Mutating a minibinder against a MarR family protein

The target is a MarR family protein from Pseudonocardiaceae.

Target sequence: MLNLVHESSGEMTVGGLAGGMGVAQPVASRTVAACIADGLLRRAASQADGRRTVLELTGAGEAERRRFASEQRETFELITTAWTAAERDQFARFLIRYSQDSSNWPSRRTSSDSE

Starting binder: EEEEEEEEEEEEGEKERKLARLEIEYAAYFLAYIDLKFLFVIFVLKSDDDDDDDDDDDDDDDDIVDKILRKMLLRFMQMMSAKKEIKRLEAELQ

This is the structural model for those sequences.
């Protein structure tokens, strides 16, 4: 039994994206299709369950991810130029906690079934 | 024995520094994602307010929403990748 909360495989589905992004499933599905058409994503068979379709970044998608990551880290560093290292670390930990708590709310029902 | 302890402390220190860096990167990615999500909500609300019975409200508006959604998706994948690595490093440090 697959459980996204346990993340034993780390695989991503369209449903997982919809829940994580906070958008309706048809919106996530259209967005996934557009990214596949642009060559940034591909569908693949799940390693844990070969009947499931999961999403993977292509080489081009990974390159785009890295470009975005570099831009966003640079922006964060500029915004927090006057902050101490301790302030940045604390803020990052609070944001991670907030992100995890907000993400877990919609997916909590899924994980409670997998015990 | 002292040399082994110093080597272990240095390795743990390197993992802790890598973890802290990834946590900062995750925070930066999350902030960028929130900015995109905010823009998505604004453009969706603007489209609803501009006479929903007009199916050509603006072709550029539809393109903008699609561009925002694609960036949100890639940012979300980026966040999940960083989160996975953070969890992996946290497990190694226990």
């Amino acid at each position: 039994m697959l459980n996204l909360v346990h993340e034993s495989s780390g695989e991503m589905t369209v449903g997982g994206l919809a829940g994580g992004m906070g958008v309706a499933q048809p919106v996530a599905s259209r967005t996934v299709a557009a990214c596949i058409a642009d060559g940034l994503l591909r569908r693949a068979a799940s390693q844990a369950d070969g009947r499931r379709t999961v999403l993977e970044l292509t080489g081009a998608g990974e390159a785009e991810r890295r470009r975005f990551a570099s831009e966003q880290r640079e922006t964060f560093e500029l915004i927090t130029t006057a902050w101490t290292a301790a302030e940045r670390d604390q803020f990052a930990r609070f944001l991670i906690r907030y992100s995890q708590d907000s993400s877990n709310w919609p997916s909590r029902r899924t994980s409670s079934d997998s015990e | 024995e002292e040399e082994e302890e110093e080597e272990e402390e240095e390795e743990e220190g390197e993992k802790e520094r890598k973890l802290a860096r990834l946590e900062i990167e995750y925070a930066a990615y999350f902030l960028a994602y929130i900015d995109l999500k905010f823009l998505f909500v604004i453009f969706v609300l603007k489209s609803d307010d501009d006479d929903d019975d007009d199916d050509d409200d603006d072709d550029d508006d539809d393109d903008i929403v699609d561009k925002i959604l694609r960036k949100m998706l890639l940012r979300f994948m980026q966040m999940m990748s960083a989160k996975k690595e953070i969890k992996r490093l946290e497990a190694e440090l226990q």

All structures and binding effects here are computed, not measured.

1. The first design changes the binder's E to R at position 23 and L to E at position 69. All told, this variant is predicted to bind more strongly. In the first helix, R23 still packs on target I96 but trades a salt bridge with target R93 for packing against that like charge. In the second helix, E69 keeps leucine's contacts with target V27 and T31 and adds a salt bridge to target R30. That bridge plausibly helps, though neither mutation is tested alone. This design becomes the parent.

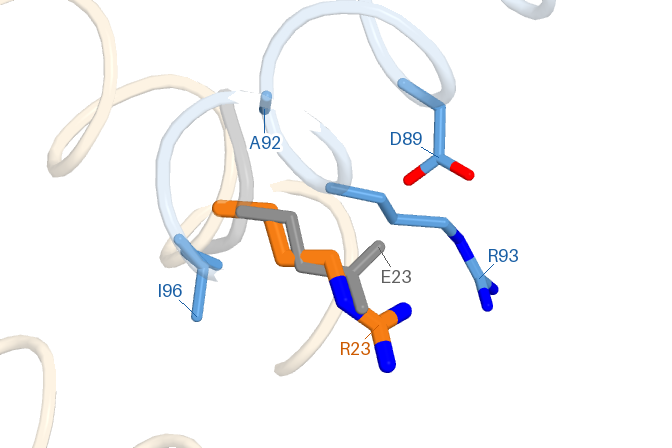
E to R at position 23, with the old side chain gray, the new one orange, and target D89, A92, R93 and I96 blue. Dashes in these pictures mark polar contacts in a single prediction; the text goes by what most predictions agree on, which may be fewer bonds.

2. Next come F to L at position 76 and Q to I at position 78. The predicted grip neither tightens nor loosens. Binder L76 still touches target L17 and G20 but no longer M21. Binder I78 gives up glutamine's hydrogen bond to the target R65 backbone and packs on R65 and F68. The losses may be minor, or offset by new packing. The parent stays.

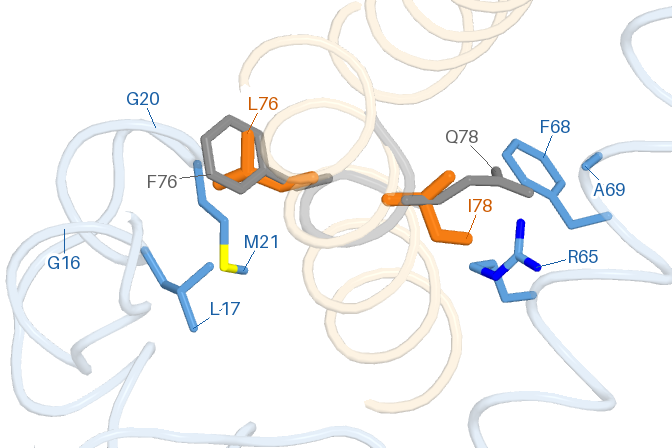
F to L at position 76 and Q to I at position 78, near target L17, G20, M21, R65 and F68.

3. A to I at position 28, with A to L at position 32. Predicted call: much worse. In the parent, both alanines lie against target Q72, and A28 also meets target F76. No reliable complex emerges for the mutant. My inference is that the helix sits too close to the target for extra bulk at one or both sites.

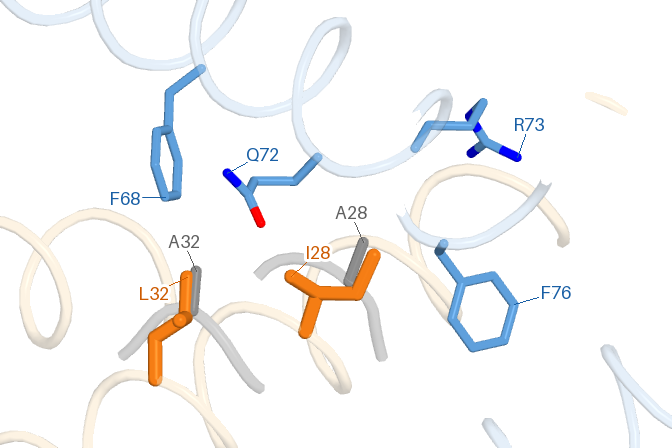
A to I at position 28 and A to L at position 32, near target F68, Q72, R73 and F76.

4. Changing M to Q at position 77 and S to A at position 81 yields a far looser predicted binder. The parent's M77 packs on target L41, while its S81 has no consistent partner. The mutant cannot be placed on the target with confidence. A polar amide facing leucine is the likelier problem, though the two mutations aren't separated.

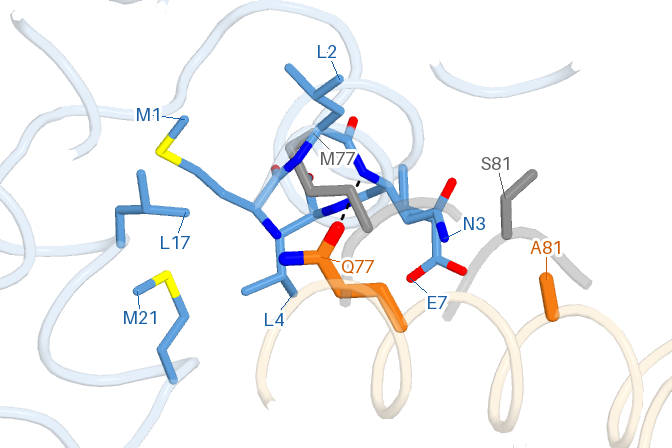
M to Q at position 77 and S to A at position 81, near target L4, E7, L17 and M21.

5. Against the parent, A to I at position 28 with D to T at position 66 likely loses heavily on binding. Binder D66 forms a salt bridge with target R30, which neutral threonine cannot do, and isoleucine again adds bulk facing target Q72 and F76. The binding geometry becomes uncertain. Both designs containing I28 fare badly, which suggests crowding, but each carries a second mutation.

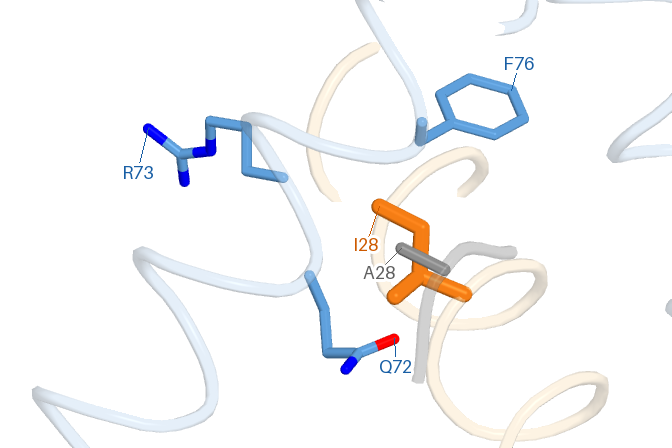
A to I at position 28, near target Q72, R73 and F76.

6. This design changes R to K at position 70. All told, it is predicted to bind more strongly. Lysine does what arginine did, packing on target A34 and C35 and forming a salt bridge with target D38. Elsewhere, binder L74 and Q78 pick up target F68, while Y33 loses its hydrogen bond to the target M21 backbone. The local contacts don't explain the gain. K70 is carried forward.

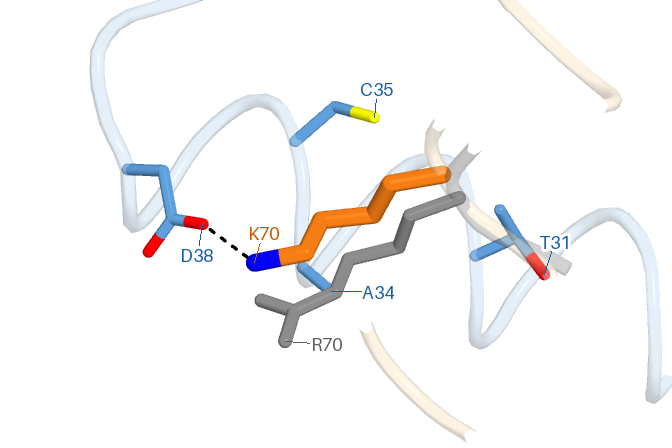
R to K at position 70, near target T31, A34, C35 and D38.

7. With Y to F at position 26 and M to I at position 77, the modelled grip tightens. Binder F26 keeps the packing on target L95 and I96, and rests against target S99 where tyrosine made a hydrogen bond. Binder I77 touches target M12 and L57 as well as L41, so the branched side chain may fill this hydrophobic patch better. Either mutation could be responsible, and both join the parent.

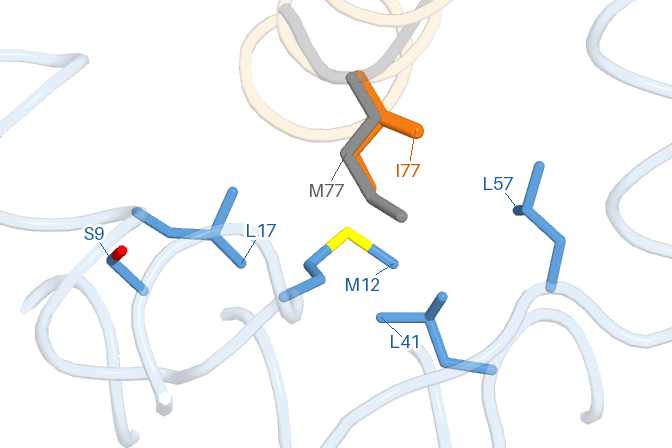
M to I at position 77, near target M12, L17, L41 and L57.

8. L to V at position 74, with F to Y at position 76. Predicted call: much worse. Binder V74 keeps target F68 and adds R65, while Y76 meets the same target L17, G20 and M21 as phenylalanine. The contacts offer little explanation. Possibly the hydroxyl is costly to bury in nonpolar surroundings, or valine suits the helix less well than leucine. The parent stays.

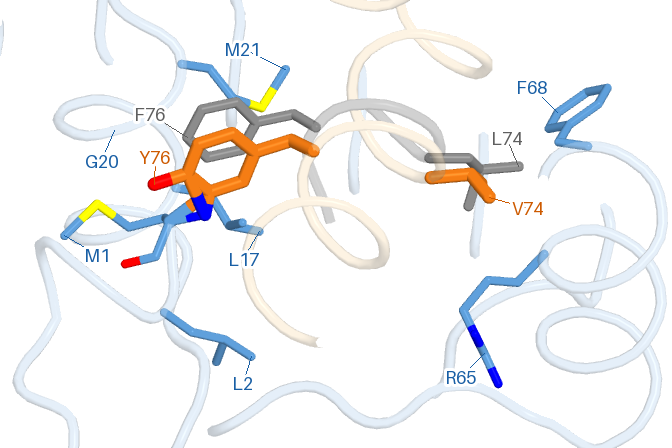
F to Y at position 76 and L to V at position 74, near target L17, G20, M21, R65 and F68.

9. Changing Y to K at position 29 and F to W at position 30 yields a much looser predicted binder. The parent's Y29 lies against target A69 and Q72, and its F30 against target L95. The mutant has no dependable bound structure. Lysine replaces a flat packing surface with a flexible charge, and tryptophan needs more room, so either could disrupt the fit.

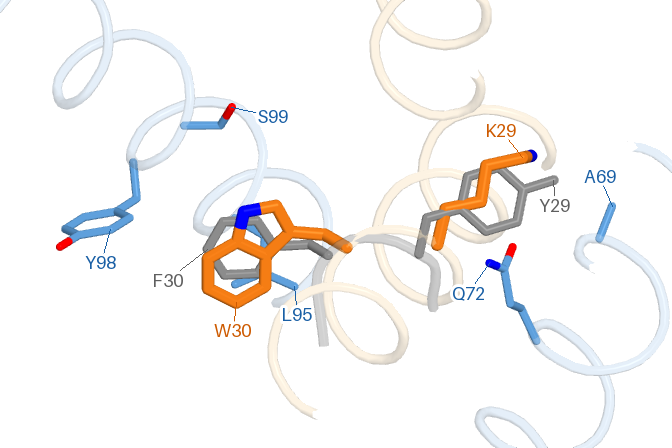
F to W at position 30 and Y to K at position 29, near target A69, Q72, L95 and Y98.

10. Against the parent, A to I at position 32 with E to T at position 69 likely loses badly on binding. Binder T69 packs on target V27 and T31 and hydrogen bonds to T31, but the salt bridge to target R30 is gone. Binder I32 still touches target Q72, while nearby A28 loses target F76. The missing charge could matter, as could bulk nudging the first helix away.

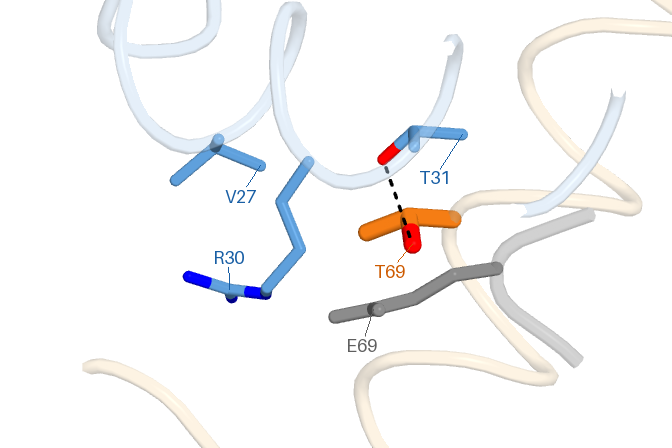
E to T at position 69, near target V27, R30 and T31.

11. Here the mutations are D to G at position 58 and R to N at position 75. All told, predicted binding is about the same. Binder position 58 lies in a loop and makes no lasting target contact with either residue. Binder N75 packs on target F68 as arginine did, which suggests the positive charge is dispensable. Neither mutation is kept.

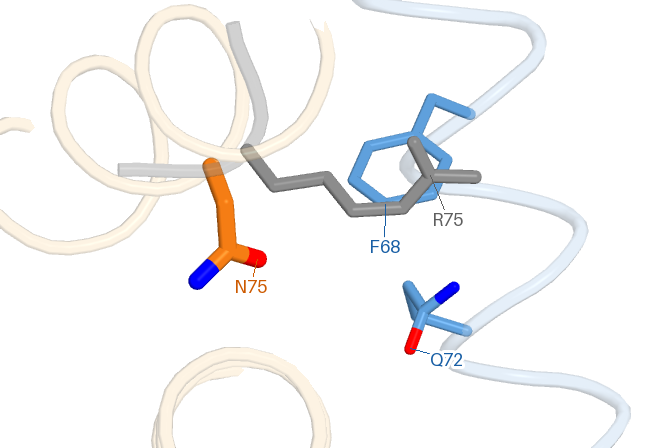
R to N at position 75, near target F68 and Q72.

12. With L to W at position 74, the predicted grip loosens sharply. Binder L74 touches only target F68, whereas tryptophan also reaches target L40 and L57. However, binder I77 loses target L57, and binder A32 and Q78 lose their contacts with target Q72. The large ring seems to gain contacts at the expense of other residues' fit, so leucine stays.

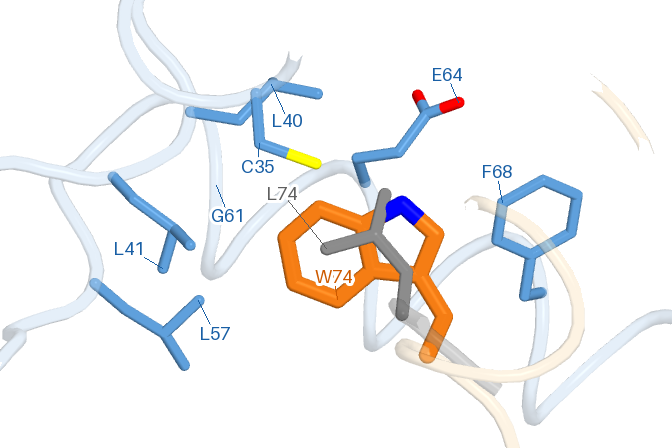
L to W at position 74, near target L40, L41, L57 and F68.

13. K to N at position 70, with K to T at position 83. Predicted call: much worse. In the parent, K70 pairs with target D38 and packs on A34 and C35, while K83 hydrogen bonds to target S99. The mutant's placement is unreliable. Short, neutral asparagine cannot form the salt bridge, which is a plausible cause, although threonine may contribute.

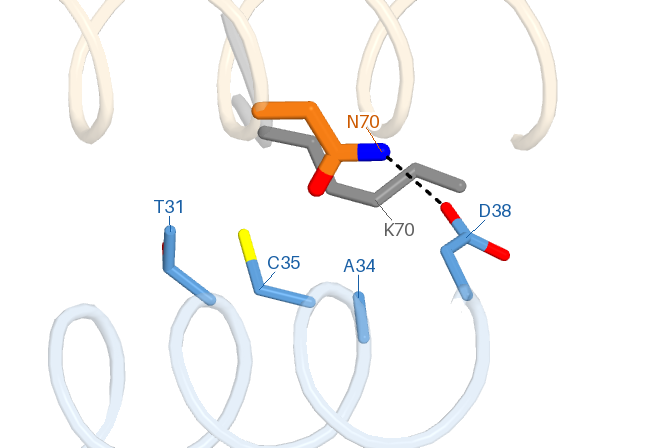
K to N at position 70, near target T31, A34, C35 and D38.

14. Changing F to M at position 26 yields a far looser predicted binder. Phenylalanine spans target L95, I96 and S99, but methionine holds only I96. Binder L31 also loses target F91, and binder K83 its hydrogen bond to target S99. Hydrophobicity alone appears insufficient here, and the broad, rigid ring probably helps seat the helix.

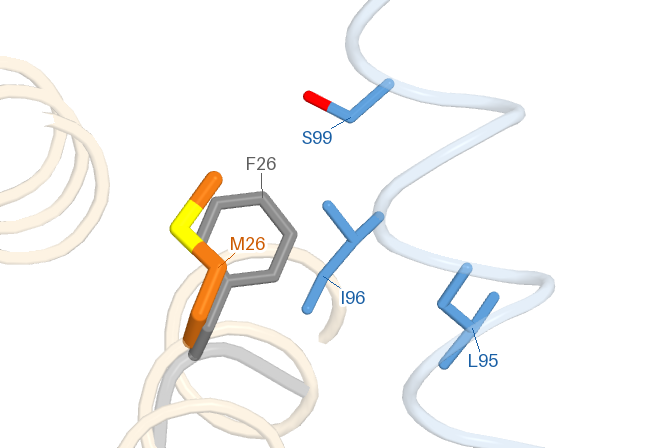
F to M at position 26, near target L95, I96 and S99.

15. Against the parent, K to Q at position 83 likely ties on binding. The binder's hydrogen bond to target S99 disappears, and glutamine only grazes target I96, S99 and Q100. That bond therefore looks expendable, which points toward position 70 as the trouble in design 13, though threonine at 83 is never tested alone. The parent keeps K83.

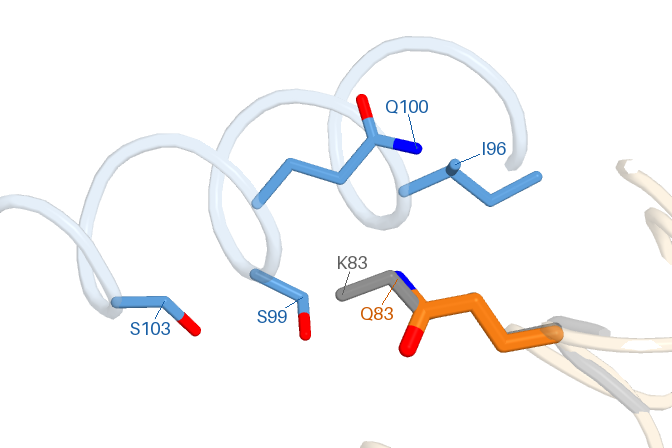
K to Q at position 83, near target I96, S99, Q100 and S103.

16. This design changes F to E at position 26. All told, it is predicted to bind far more weakly. The binder loses the ring that covers target L95, I96 and S99, and no trustworthy complex results. A carboxylate is presumably a poor match for this largely nonpolar patch, where it would shed water without pairing with a charge.

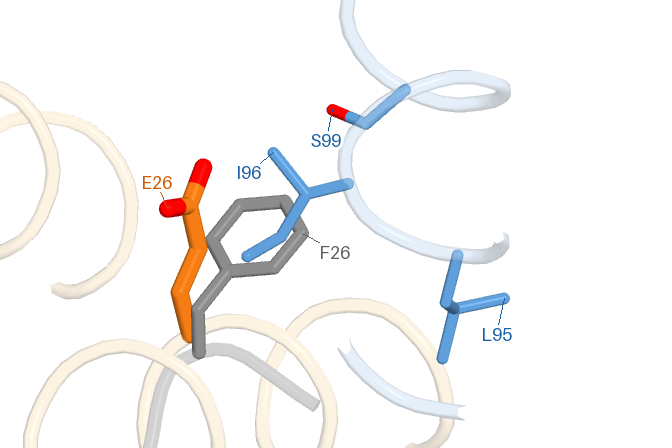
F to E at position 26, near target L95, I96 and S99.

17. With F to V at position 26 and K to L at position 37, the modelled grip loosens greatly. The parent's K37 only brushes target M21, whereas its F26 packs across target L95, I96 and S99. The mutant has no well-defined binding mode. Valine is probably too short to replace the ring, although L37 cannot be cleared of blame.

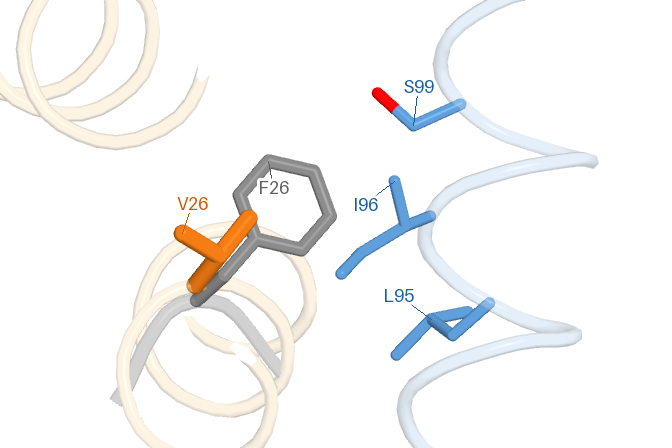
F to V at position 26, near target L95, I96 and S99.

18. F to G at position 26. Predicted call: much worse. Glycine leaves no side chain to cover target L95, I96 and S99, and the binder's position becomes uncertain. Glycine can also destabilize a helix, but the methionine result suggests that losing the ring is damaging enough. F26 stays.

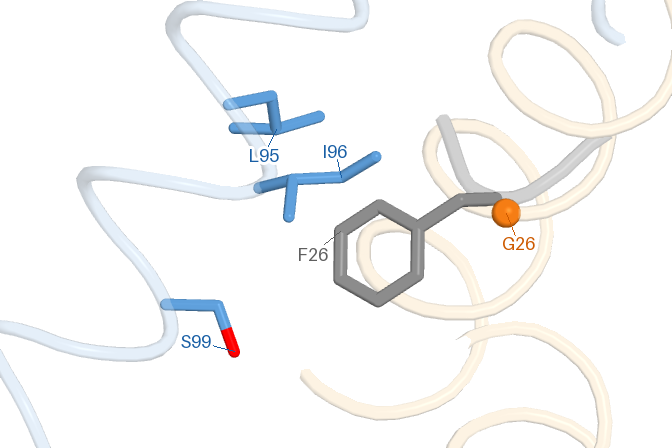
F to G at position 26, near target L95, I96 and S99.

19. Changing L to M at position 73 and R to Y at position 75 yields a much looser predicted binder. Binder M73 keeps target L17, M21, T31 and V32 but loses C35. Binder Y75 keeps target F68 and gains packing and a hydrogen bond with target Q72, while binder Q78 loses its own bond to Q72. A poorer fit at 73 or competition for Q72 could be the cause. Neither mutation is kept.

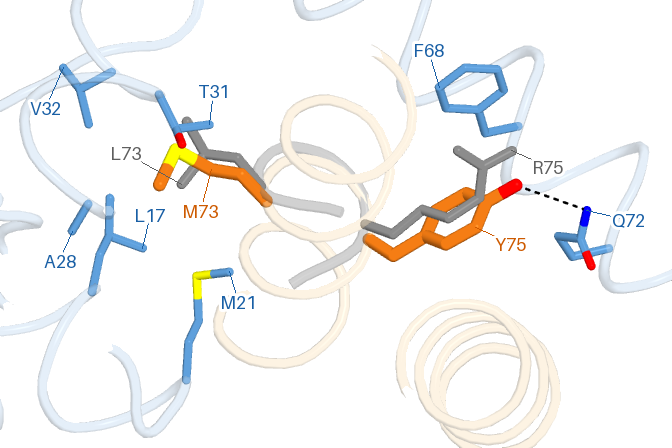
L to M at position 73 and R to Y at position 75, near target L17, M21, T31, V32, F68 and Q72.

The best overall is design 7, which has a confidently modelled interface and is predicted to bind far better than the starting binder. It carries E to R at position 23, Y to F at 26, L to E at 69, R to K at 70 and M to I at 77.

Final binder: EEEEEEEEEEEEGEKERKLARLRIEFAAYFLAYIDLKFLFVIFVLKSDDDDDDDDDDDDDDDDIVDKIEKKMLLRFIQMMSAKKEIKRLEAELQ

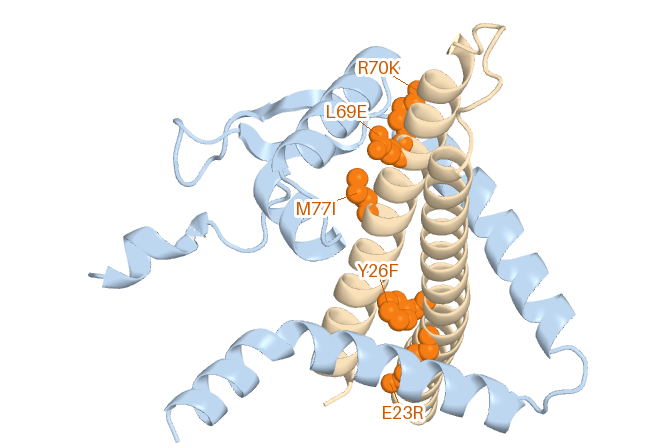
The final complex, with the target pale blue, the binder pale orange, and side chains that differ from the start as orange spheres.

On the binder's first helix, the predictions favor an aromatic ring at position 26 against target L95, I96 and S99. Phenylalanine and tyrosine both serve, while flexible, small or charged replacements fare badly. Binder I24, A27, Y29, F30 and L31 supply further packing along target A69, Q72, F76 and R88 to L95. Alanine looks safest at 28 and 32, although larger residues there are only tested alongside other mutations.

On the second helix, the predictions favor L73, F76 and I77 against the hydrophobic surface around target M12, L17, M21, V32, L41 and L57, with a medium-sized L74 against target F68. Beside that surface they favor complementary charges, with binder E69 facing target R30 and binder K70 facing target D38. Binder positions 58, 75, 78 and 83 tolerate at least some change.

The clearest things to avoid are losing the ring at 26 and putting tryptophan at 74. Paired mutations also argue, less firmly, against extra bulk at 28 and 32, polar groups at 76 and 77, and removing the charges at 66, 69 and 70.